The target was the pre-rRNA-processing protein TSR2 homolog from Mesangiospermae.

Target sequence: MLLLEEGVSIVFSQWTALQMAIAEEGYSCSCDRKYQDLISSILSWFNQSKESLYIDDLENLLDDSLVHSFGVVTEDGSIEEVAEQLMIFHEDLLQGNHASIEKLRKAGSTTDVLSRSKQITLDNSN

Starting binder sequence: SMSVAEVRREFGRFGQAVLRDPELSEAEILRRFRRIIALLRRAAGGDESVVEKRYRKMERVMAHRRAQQ

Here is the predicted structure of the unmutated complex.
């Protein structure tokens, strides 16, 4: 569960449609709560003890949340890409394979190389 | 001829406009939606699953629009 939450957080932090939606409306609302509620919904969906988890249901959950919670309609294919990443990541964790989380951490570390040397710069680029 | 990706992009722009423009009447929304669906059917080669997903998504968009009012 903790590794799953970390992976979801990394994927969402790199999801342009979601991050732009948060940025666009986050100045005057509790977007952090809506963001955490979405993460919790995803974790609960994976944690439901069902014999089959279908990616189409995950896609619908993501899409419905973007519309309902963030008022965003997107059709750029990213919902399908995010759903696939999450399904693969969850399956790897069930098999005890941590290669997917390491790849996500490395992808964040590529951005983080920029952030690590420039994180204060991003904060100070005001 | 538009690709599935291009028609989906048009649907995304339309759906966003429905949420942001309270002056659009439901008759106009329905008219535009039906045109997009026709384009999507042609682009998808008759794949009804892509079309059914947009019907369901449009229901969610209209529910959100109604809740804004």
């Amino acid at each position: 569960m903790l590794l799953l939450e970390e992976g979801v957080s990394i994927v969402f932090s790199q999801w342009t449609a979601l991050q732009m939606a948060i940025a666009e409306e986050g100045y005057s609302c509790s977007c952090d709560r809506k963001y955490q509620d979405l993460i919790s919904s995803i974790l609960s969906w994976f944690n439901q003890s069902k014999e089959s988890l279908y990616i189409d249901d995950l896609e619908n959950l993501l899409d419905d949340s973007l519309v309902h919670s963030f008022g965003v309609v997107t059709e750029d294919g990213s919902i399908e890409e995010v759903a696939e990443q999450l399904m693969i990541f969850h399956e790897d964790l069930l098999q005890g394979n941590h290669a997917s989380i390491e790849k996500l951490r490395k992808a964040g570390s590529t951005t983080d190389v920029l952030s690590r040397s420039k994180q204060i710069t991003l904060d100070n680029s005001n | 001829s538009m690709s599935v990706a291009e028609v989906r992009r048009e649907f995304g722009r339309f759906g966003q406009a429905v949420l942001r423009d309270p002056e659009l009447s439901e008759a106009e929304i329905l008219r535009r939606f039906r045109r997009i669906i026709a384009l999507l059917r042609r682009a998808a080669g008759g794949d009804e699953s892509v079309v059914e997903k947009r019907y369901r998504k449009m229901e969610r968009v209209m529910a959100h629009r109604r809740a804004q009012q």

All structures and binding outcomes below were computed by prediction, and none was measured.

## Trial 1: Lysine and hydrophobic side chains

The starting binder served as the template, the best design so far, and received Arg9 to Lys, Leu19 to Met, Lys53 to Ile and Arg60 to Leu. In helix 1, Arg9 had grazed target Glu75, and Leu19 had rested against target Gly71 and Val73. In helix 3, Lys53 had formed salt bridges with target Asp56 and Glu59, and Arg60 with target Asp64.

Under these substitutions, predicted binding was far worse. Lys9 still grazed the same glutamate, Met19 shifted to target Gly71 and Val72, Ile53 made no lasting contact, and Leu60 lay against target Asp64 and Val67. Binder Arg56 picked up a salt bridge to target Asp64, which probably could not offset the lost charge pairs.

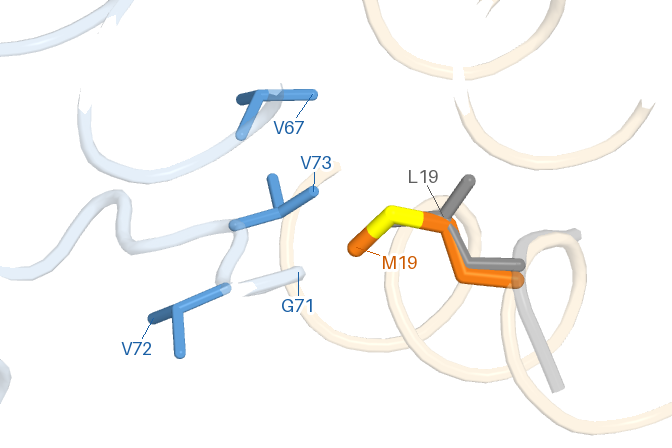
Leu19 to Met beside target Val67, Gly71, Val72 and Val73, with the old side chain gray, the new one orange and target residues blue. Dashes in these pictures mark polar contacts in a single prediction; the description keeps to bonds found in a majority of the models.

## Trial 2: Four polar positions

The substitutions were Gln16 to His, Lys53 to Glu, Lys57 to Asn and His64 to Phe. Gln16 had hydrogen-bonded to the target backbone at Gly71 and Val73, and His64 at Val67 and His68. Lys53 had paired with target Asp56 and Glu59, and Lys57 with target Asp63 and Glu75.

The set was likely a major setback, and no reliable complex emerged. Glu53 would have faced like charges and Asn57 could not form salt bridges, both plausible penalties on an acidic surface.

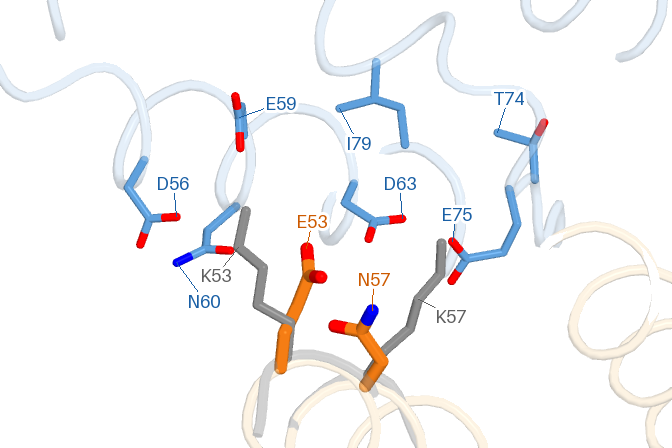
Lys57 to Asn and Lys53 to Glu, overlaid on the template's pose near target Asp56, Glu59, Asp63 and Glu75.

## Trial 3: A ring and two arginines

This trial combined Phe11 to Tyr, Arg54 to Gln and Arg60 to Val. Phe11 had leaned on target Glu75, Arg54 had formed a salt bridge with that same residue, and Arg60 had paired with target Asp64.

As a result, predicted affinity fell sharply, and the binder's placement became uncertain. The loss of two positive charges offered an explanation, although the added tyrosine hydroxyl could not be judged separately.

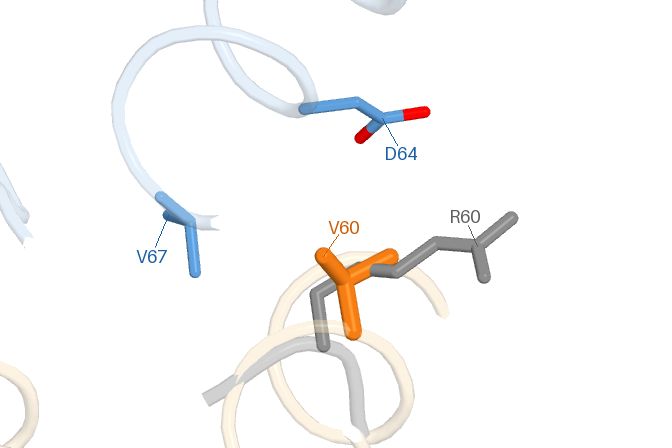
Arg60 to Val near target Asp64 and Val67.

## Trial 4: Positions 19, 56 and 60

The template received Leu19 to Lys, Arg56 to Trp and Arg60 to Ser. Leu19 had covered target Gly71 and Val73, Arg56 had only brushed target Asn60, and Arg60 had paired with target Asp64.

The computed binding call was a large loss, with no dependable binding mode. Lysine probably suited the nonpolar patch poorly, and serine lacked arginine's reach and charge.

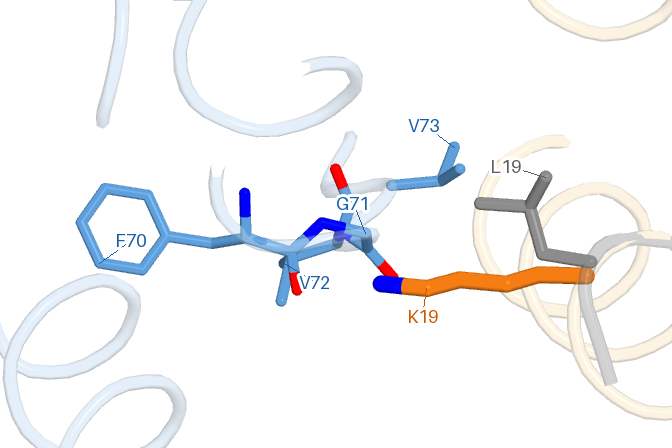
Leu19 to Lys, overlaid on the template's pose near target Phe70, Gly71, Val72 and Val73.

## Trial 5: Four arginines

The substitutions were Arg8 to Lys, Arg20 to Asn, Arg54 to Asn and Arg60 to Tyr. Each arginine had paired with target carboxylates: Arg8 with Glu75 and Glu80, Arg20 with Glu24, Arg54 with Glu75, and Arg60 with Asp64.

Under these substitutions, modelled binding was much weaker, and the complex was poorly defined. Only position 8 stayed positive, so much of the charge complementarity was presumably gone.

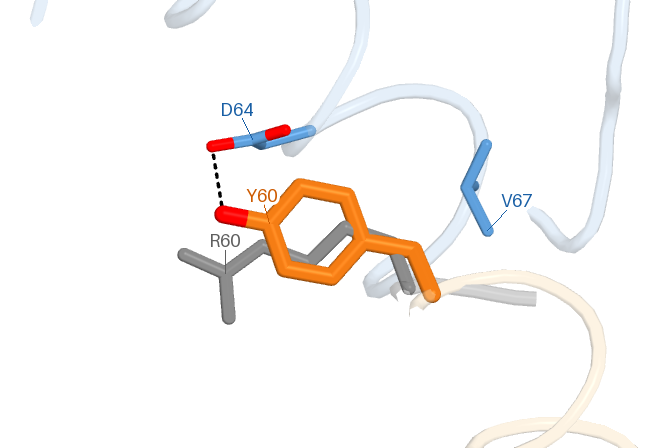
Arg60 to Tyr near target Asp64 and Val67.

## Trial 6: Positions 17, 56 and 64

This trial made Ala17 to Leu, Arg56 to Gln and His64 to Ala. Ala17 had no lasting target contact, and Arg56 had brushed target Asn60. His64 had hydrogen-bonded to the backbone of target Val67 and His68 and also lain against target Gly71.

The combination was likely an improvement, and it became the template. Leu17 stayed clear of the target, Gln56 still brushed target Asn60, and Ala64 rested on target His68. Binder Arg60 gained contact with target Asp63 and Val67. The smaller alanine may have let helix 3 settle more favorably, though no substitution was tested alone.

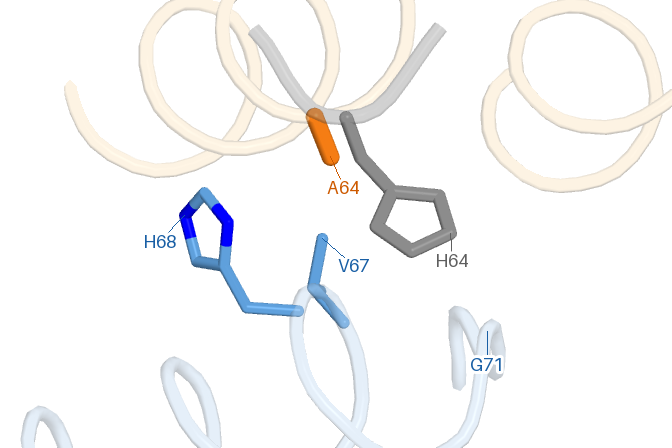
His64 to Ala beside target Val67, His68 and Gly71.

## Trial 7: The middle of helix 1

The new template received Arg9 to Glu, Phe11 to His and Gly15 to Ile. Arg9 had grazed target Glu75, Phe11 had leaned on it, and Gly15 had sat lightly against target Val73.

As a result, expected affinity dropped steeply, and the binder found no convincing position. Glu9 may have repelled the target's glutamate, while a branched isoleucine may not have fitted where glycine had been.

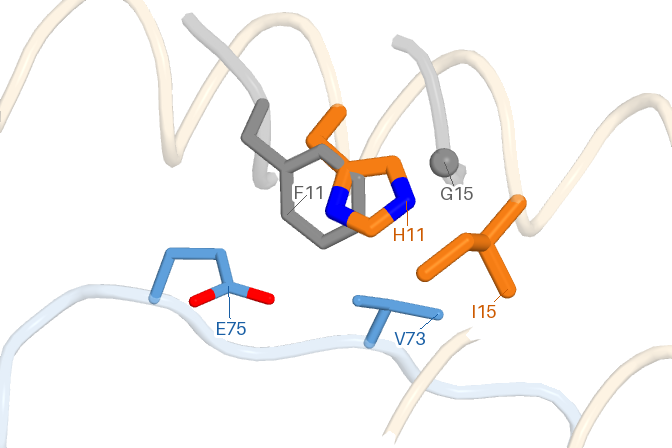
Gly15 to Ile and Phe11 to His near target Val73 and Glu75.

## Trial 8: Positions 8, 15, 19 and 64

The substitutions were Arg8 to His, Gly15 to Leu, Leu19 to Thr and Ala64 to Ser. Arg8 had bridged target Glu75 and Glu80, Gly15 had skimmed target Val73, Leu19 had covered target Gly71 and Val73, and Ala64 had met target His68.

The predicted binding call was a heavy loss, without a trustworthy arrangement of the chains. Histidine, shorter and mostly neutral, was probably a poor stand-in for arginine, and bulk at position 15 was again suspect.

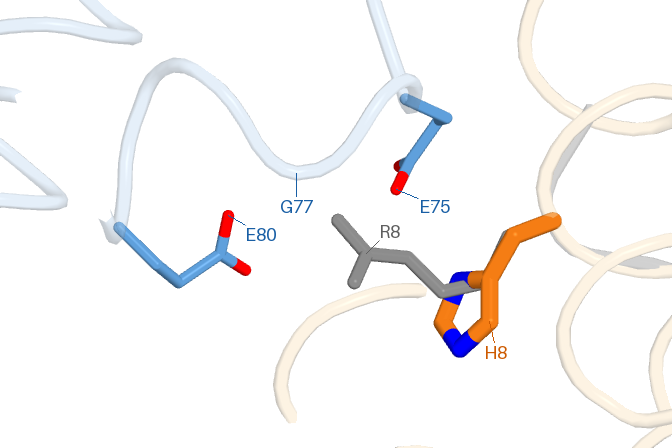
Arg8 to His, overlaid on the template's pose near target Glu75, Gly77 and Glu80.

## Trial 9: Along helix 3

This trial made Lys53 to Arg, Lys57 to Arg, Arg60 to Tyr and Ala64 to Leu. Lys53 had paired with target Asp56 and Glu59. Lys57 had paired with target Asp63 and Glu75 and hydrogen-bonded to the backbone of target Thr74. Arg60 had bridged target Asp63 and Asp64, and Ala64 had touched target His68.

Under these substitutions, computed binding was far poorer, and the docking was unreliable. Keeping positive charge at 53 and 57 was not enough. Tyr60's lack of charge, or the bulkier side chains at the other sites, may have been responsible.

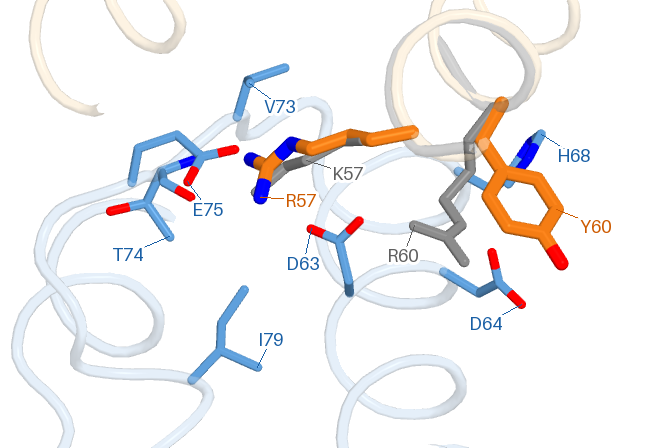
Lys57 to Arg and Arg60 to Tyr, overlaid on the template's pose near target Asp63, Asp64, Thr74 and Glu75.

## Trial 10: Four nonpolar replacements

The template received Gly12 to Phe, Leu19 to Met, Arg54 to Ile and Val61 to Met. Gly12 had skimmed target Val73 and Glu75, and Arg54 had paired with the latter. Leu19 and Val61 had both contacted target Val73, along with target Gly71 and Val67, respectively.

The set was likely a severe setback, and no clear complex formed in the prediction. A phenyl ring at position 12 may have crowded the target's loop, while Ile54 could not supply a salt bridge.

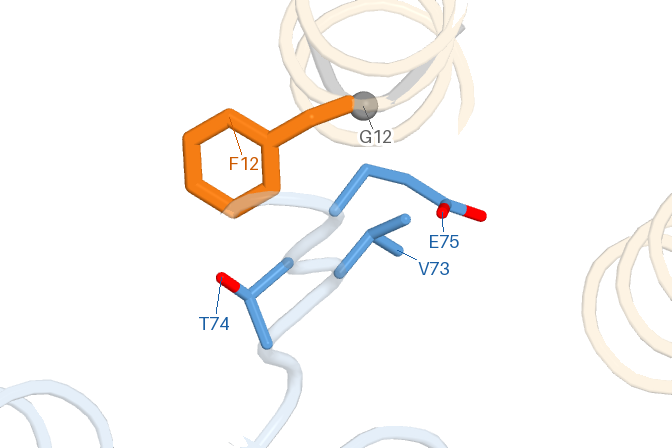
Gly12 to Phe, overlaid on the template's pose near target Val73, Thr74 and Glu75.

## Trial 11: Positions 8, 9, 16 and 56

The substitutions were Arg8 to Phe, Arg9 to Ala, Gln16 to Ser and Gln56 back to Arg. Arg8 had bridged target Glu75 and Glu80, and Gln16 had bonded to the target backbone at Gly71 and Val73. Arg9 and Gln56 had only grazed target Glu75 and Asn60, respectively.

As a result, predicted affinity decreased greatly, leaving the binding geometry in doubt. Phe8 had no charge to offer, and Ser16 was probably too short to reproduce glutamine's hydrogen bonds.

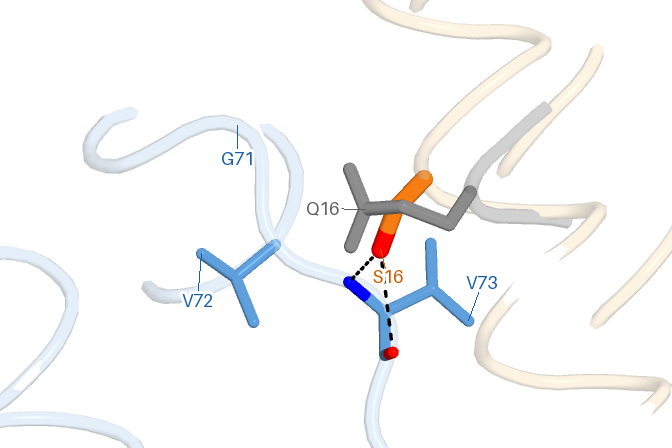
Gln16 to Ser near target Gly71, Val72 and Val73.

## Trial 12: Near the amino terminus

This trial made Ser3 to Thr in the opening loop, with Glu6 to Ala and Phe14 to Leu in helix 1. None of the old residues had steadily touched the target.

The modelled binding call was essentially no change, and the template was kept. The new side chains also stayed off the target, which probably explained the tolerance.

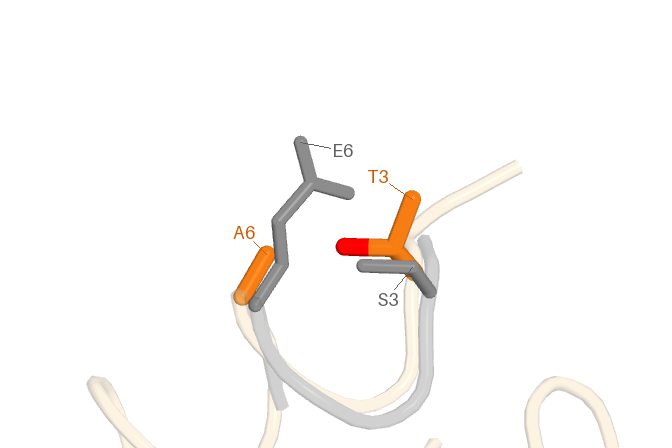
Ser3 to Thr and Glu6 to Ala, with no target residue close enough to be drawn.

## Trial 13: Positions 12, 16, 19 and 63

The template received Gly12 to Thr, Gln16 to His, Leu19 to Thr and Ala63 to Lys. Gly12 had skimmed target Val73 and Glu75, Gln16 and Leu19 had engaged target Gly71 and Val73, and Ala63 had brushed target His68.

Under these substitutions, binding was expected to be much worse, and the binder could not be placed with confidence. Three neighboring turns of helix 1 changed together, probably spoiling their fit to the target's loop.

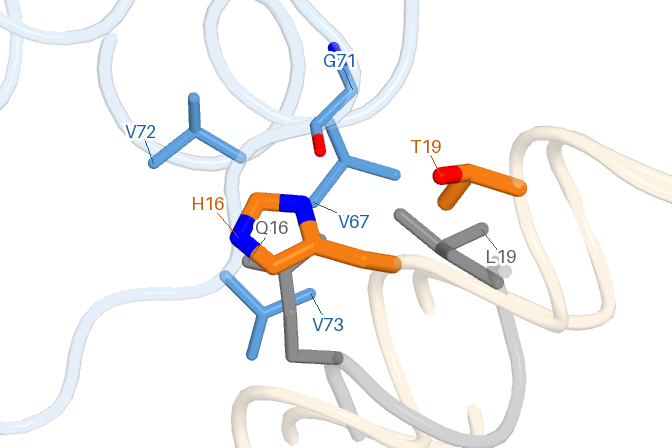
Gln16 to His and Leu19 to Thr near target Val67, Gly71, Val72 and Val73.

## Trial 14: Positions 12, 23, 35 and 58

The substitutions were Gly12 to Ala, Glu23 to Arg in a loop, Arg35 to Glu in helix 2, and Met58 to Arg in helix 3. Only Gly12 had been in touch with the target, lightly, at Val73 and Glu75.

This set was likely an improvement and was carried forward as the template. Ala12 nestled against target Val73, Thr74 and Glu75, while the other three made no lasting contact. A methyl group plausibly filled a gap too tight for phenylalanine or threonine, and alanine also favors helices more than glycine does. The added net positive charge may have contributed too.

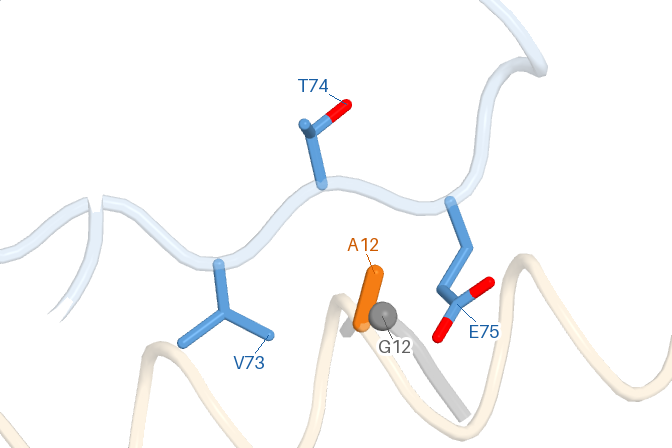
Gly12 to Ala beside target Val73, Thr74 and Glu75.

## Trial 15: Positions 11, 16 and 19

The updated template received Phe11 to Arg, Gln16 to Tyr and Leu19 to Val. Phe11 had leaned on target Glu75, while Gln16 and Leu19 had engaged target Gly71 and Val73.

As a result, computed affinity fell substantially, and the binder sat differently. Arg11 paired with target Glu75 and Glu80, Tyr16 lay against target Met20, Val72 and Thr74, and Val19 stayed by target Gly71 and Val73, gaining a backbone hydrogen bond to the glycine. These contacts apparently did not make up for the original fit, including glutamine's hydrogen bonds.

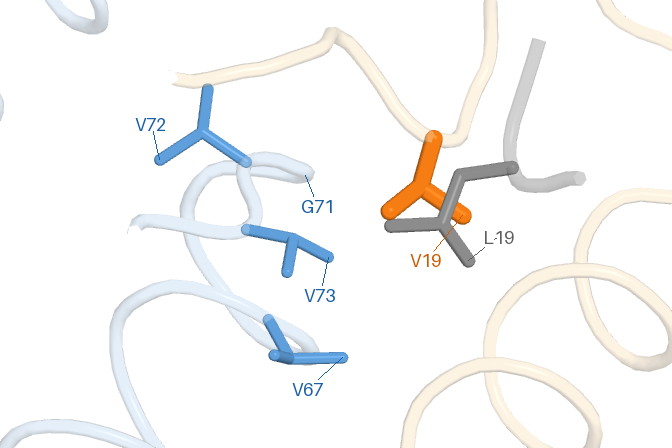
Leu19 to Val near target Val67, Gly71, Val72 and Val73.

## Trial 16: Positions 9, 16 and 19

This trial combined Arg9 to Gln, Gln16 to Tyr and Leu19 to Met. Arg9 had grazed target Glu75, Gln16 had bonded to the backbone of target Gly71 and Val73, and Leu19 had covered the same pair.

The predicted binding call was a large loss. Gln9 still grazed the glutamate, Tyr16 hydrogen-bonded to target Glu24 instead, and Met19 moved to target Val67 and Gly71. Binder Arg20 gained a bond to the backbone of target Gly71, but binder Ala12 lost target Thr74 and binder Lys53 lost target Asp56. The disturbance therefore seemed to extend into both contacting helices.

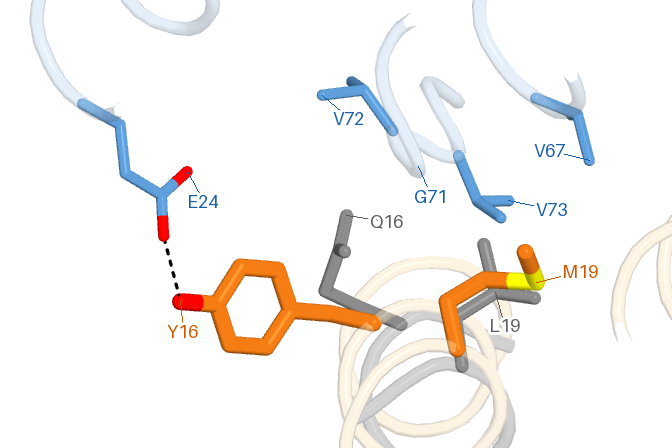
Gln16 to Tyr and Leu19 to Met near target Glu24, Val67, Gly71 and Val73.

## Trial 17: Positions 8, 20 and 63

The substitutions were Arg8 to Tyr, Arg20 to Thr and Ala63 to Leu. Arg8 had bridged target Glu75 and Glu80, Arg20 had paired with target Glu24, and Ala63 had brushed target His68.

Under these substitutions, predicted binding was far weaker, with no well-defined complex. Removing the salt bridges at both ends of helix 1 was the most plausible cause.

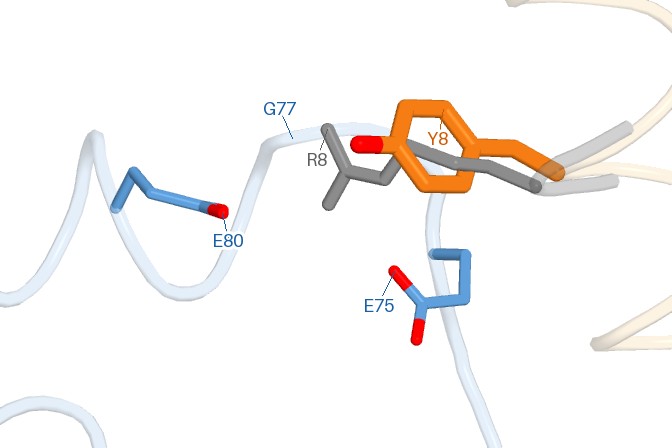
Arg8 to Tyr, overlaid on the template's pose near target Glu75, Gly77 and Glu80.

## The overall design and the target's preferences

The best design came from trial 14 and included the substitutions of trial 6. It had a confidently modelled interface and was predicted to bind far better than the starting binder.

Final binder sequence: SMSVAEVRREFARFGQLVLRDPRLSEAEILRRFREIIALLRRAAGGDESVVEKRYQKRERVMAARRAQQ

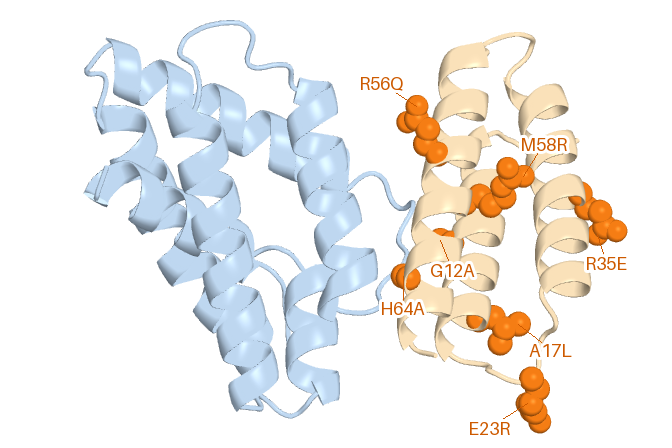
The whole final complex, with the target pale blue, the binder pale orange and side chains that differ from the start as orange spheres.

Because substitutions always came in groups, preferences at single positions remained inferences. The predictions favored long, positive binder side chains facing the target's acids: Arg8 for Glu75 and Glu80, Arg20 for Glu24, Lys53 for Asp56 and Glu59, Arg54 for Glu75, Lys57 for Asp63 and Glu75, and Arg60 for Asp63 and Asp64.

Along the target's loop from Gly71 to Glu75, they favored a close fit, with binder Gln16 bonding to the backbone, Phe11 and Leu19 supplying nonpolar contact, and small residues at Ala12 and Gly15. A small binder Ala64 also appeared to suit target His68. The predictions argued against neutralizing or reversing the paired charges, replacing binder Gln16 or Leu19, and putting bulky side chains at binder positions 12 and 15.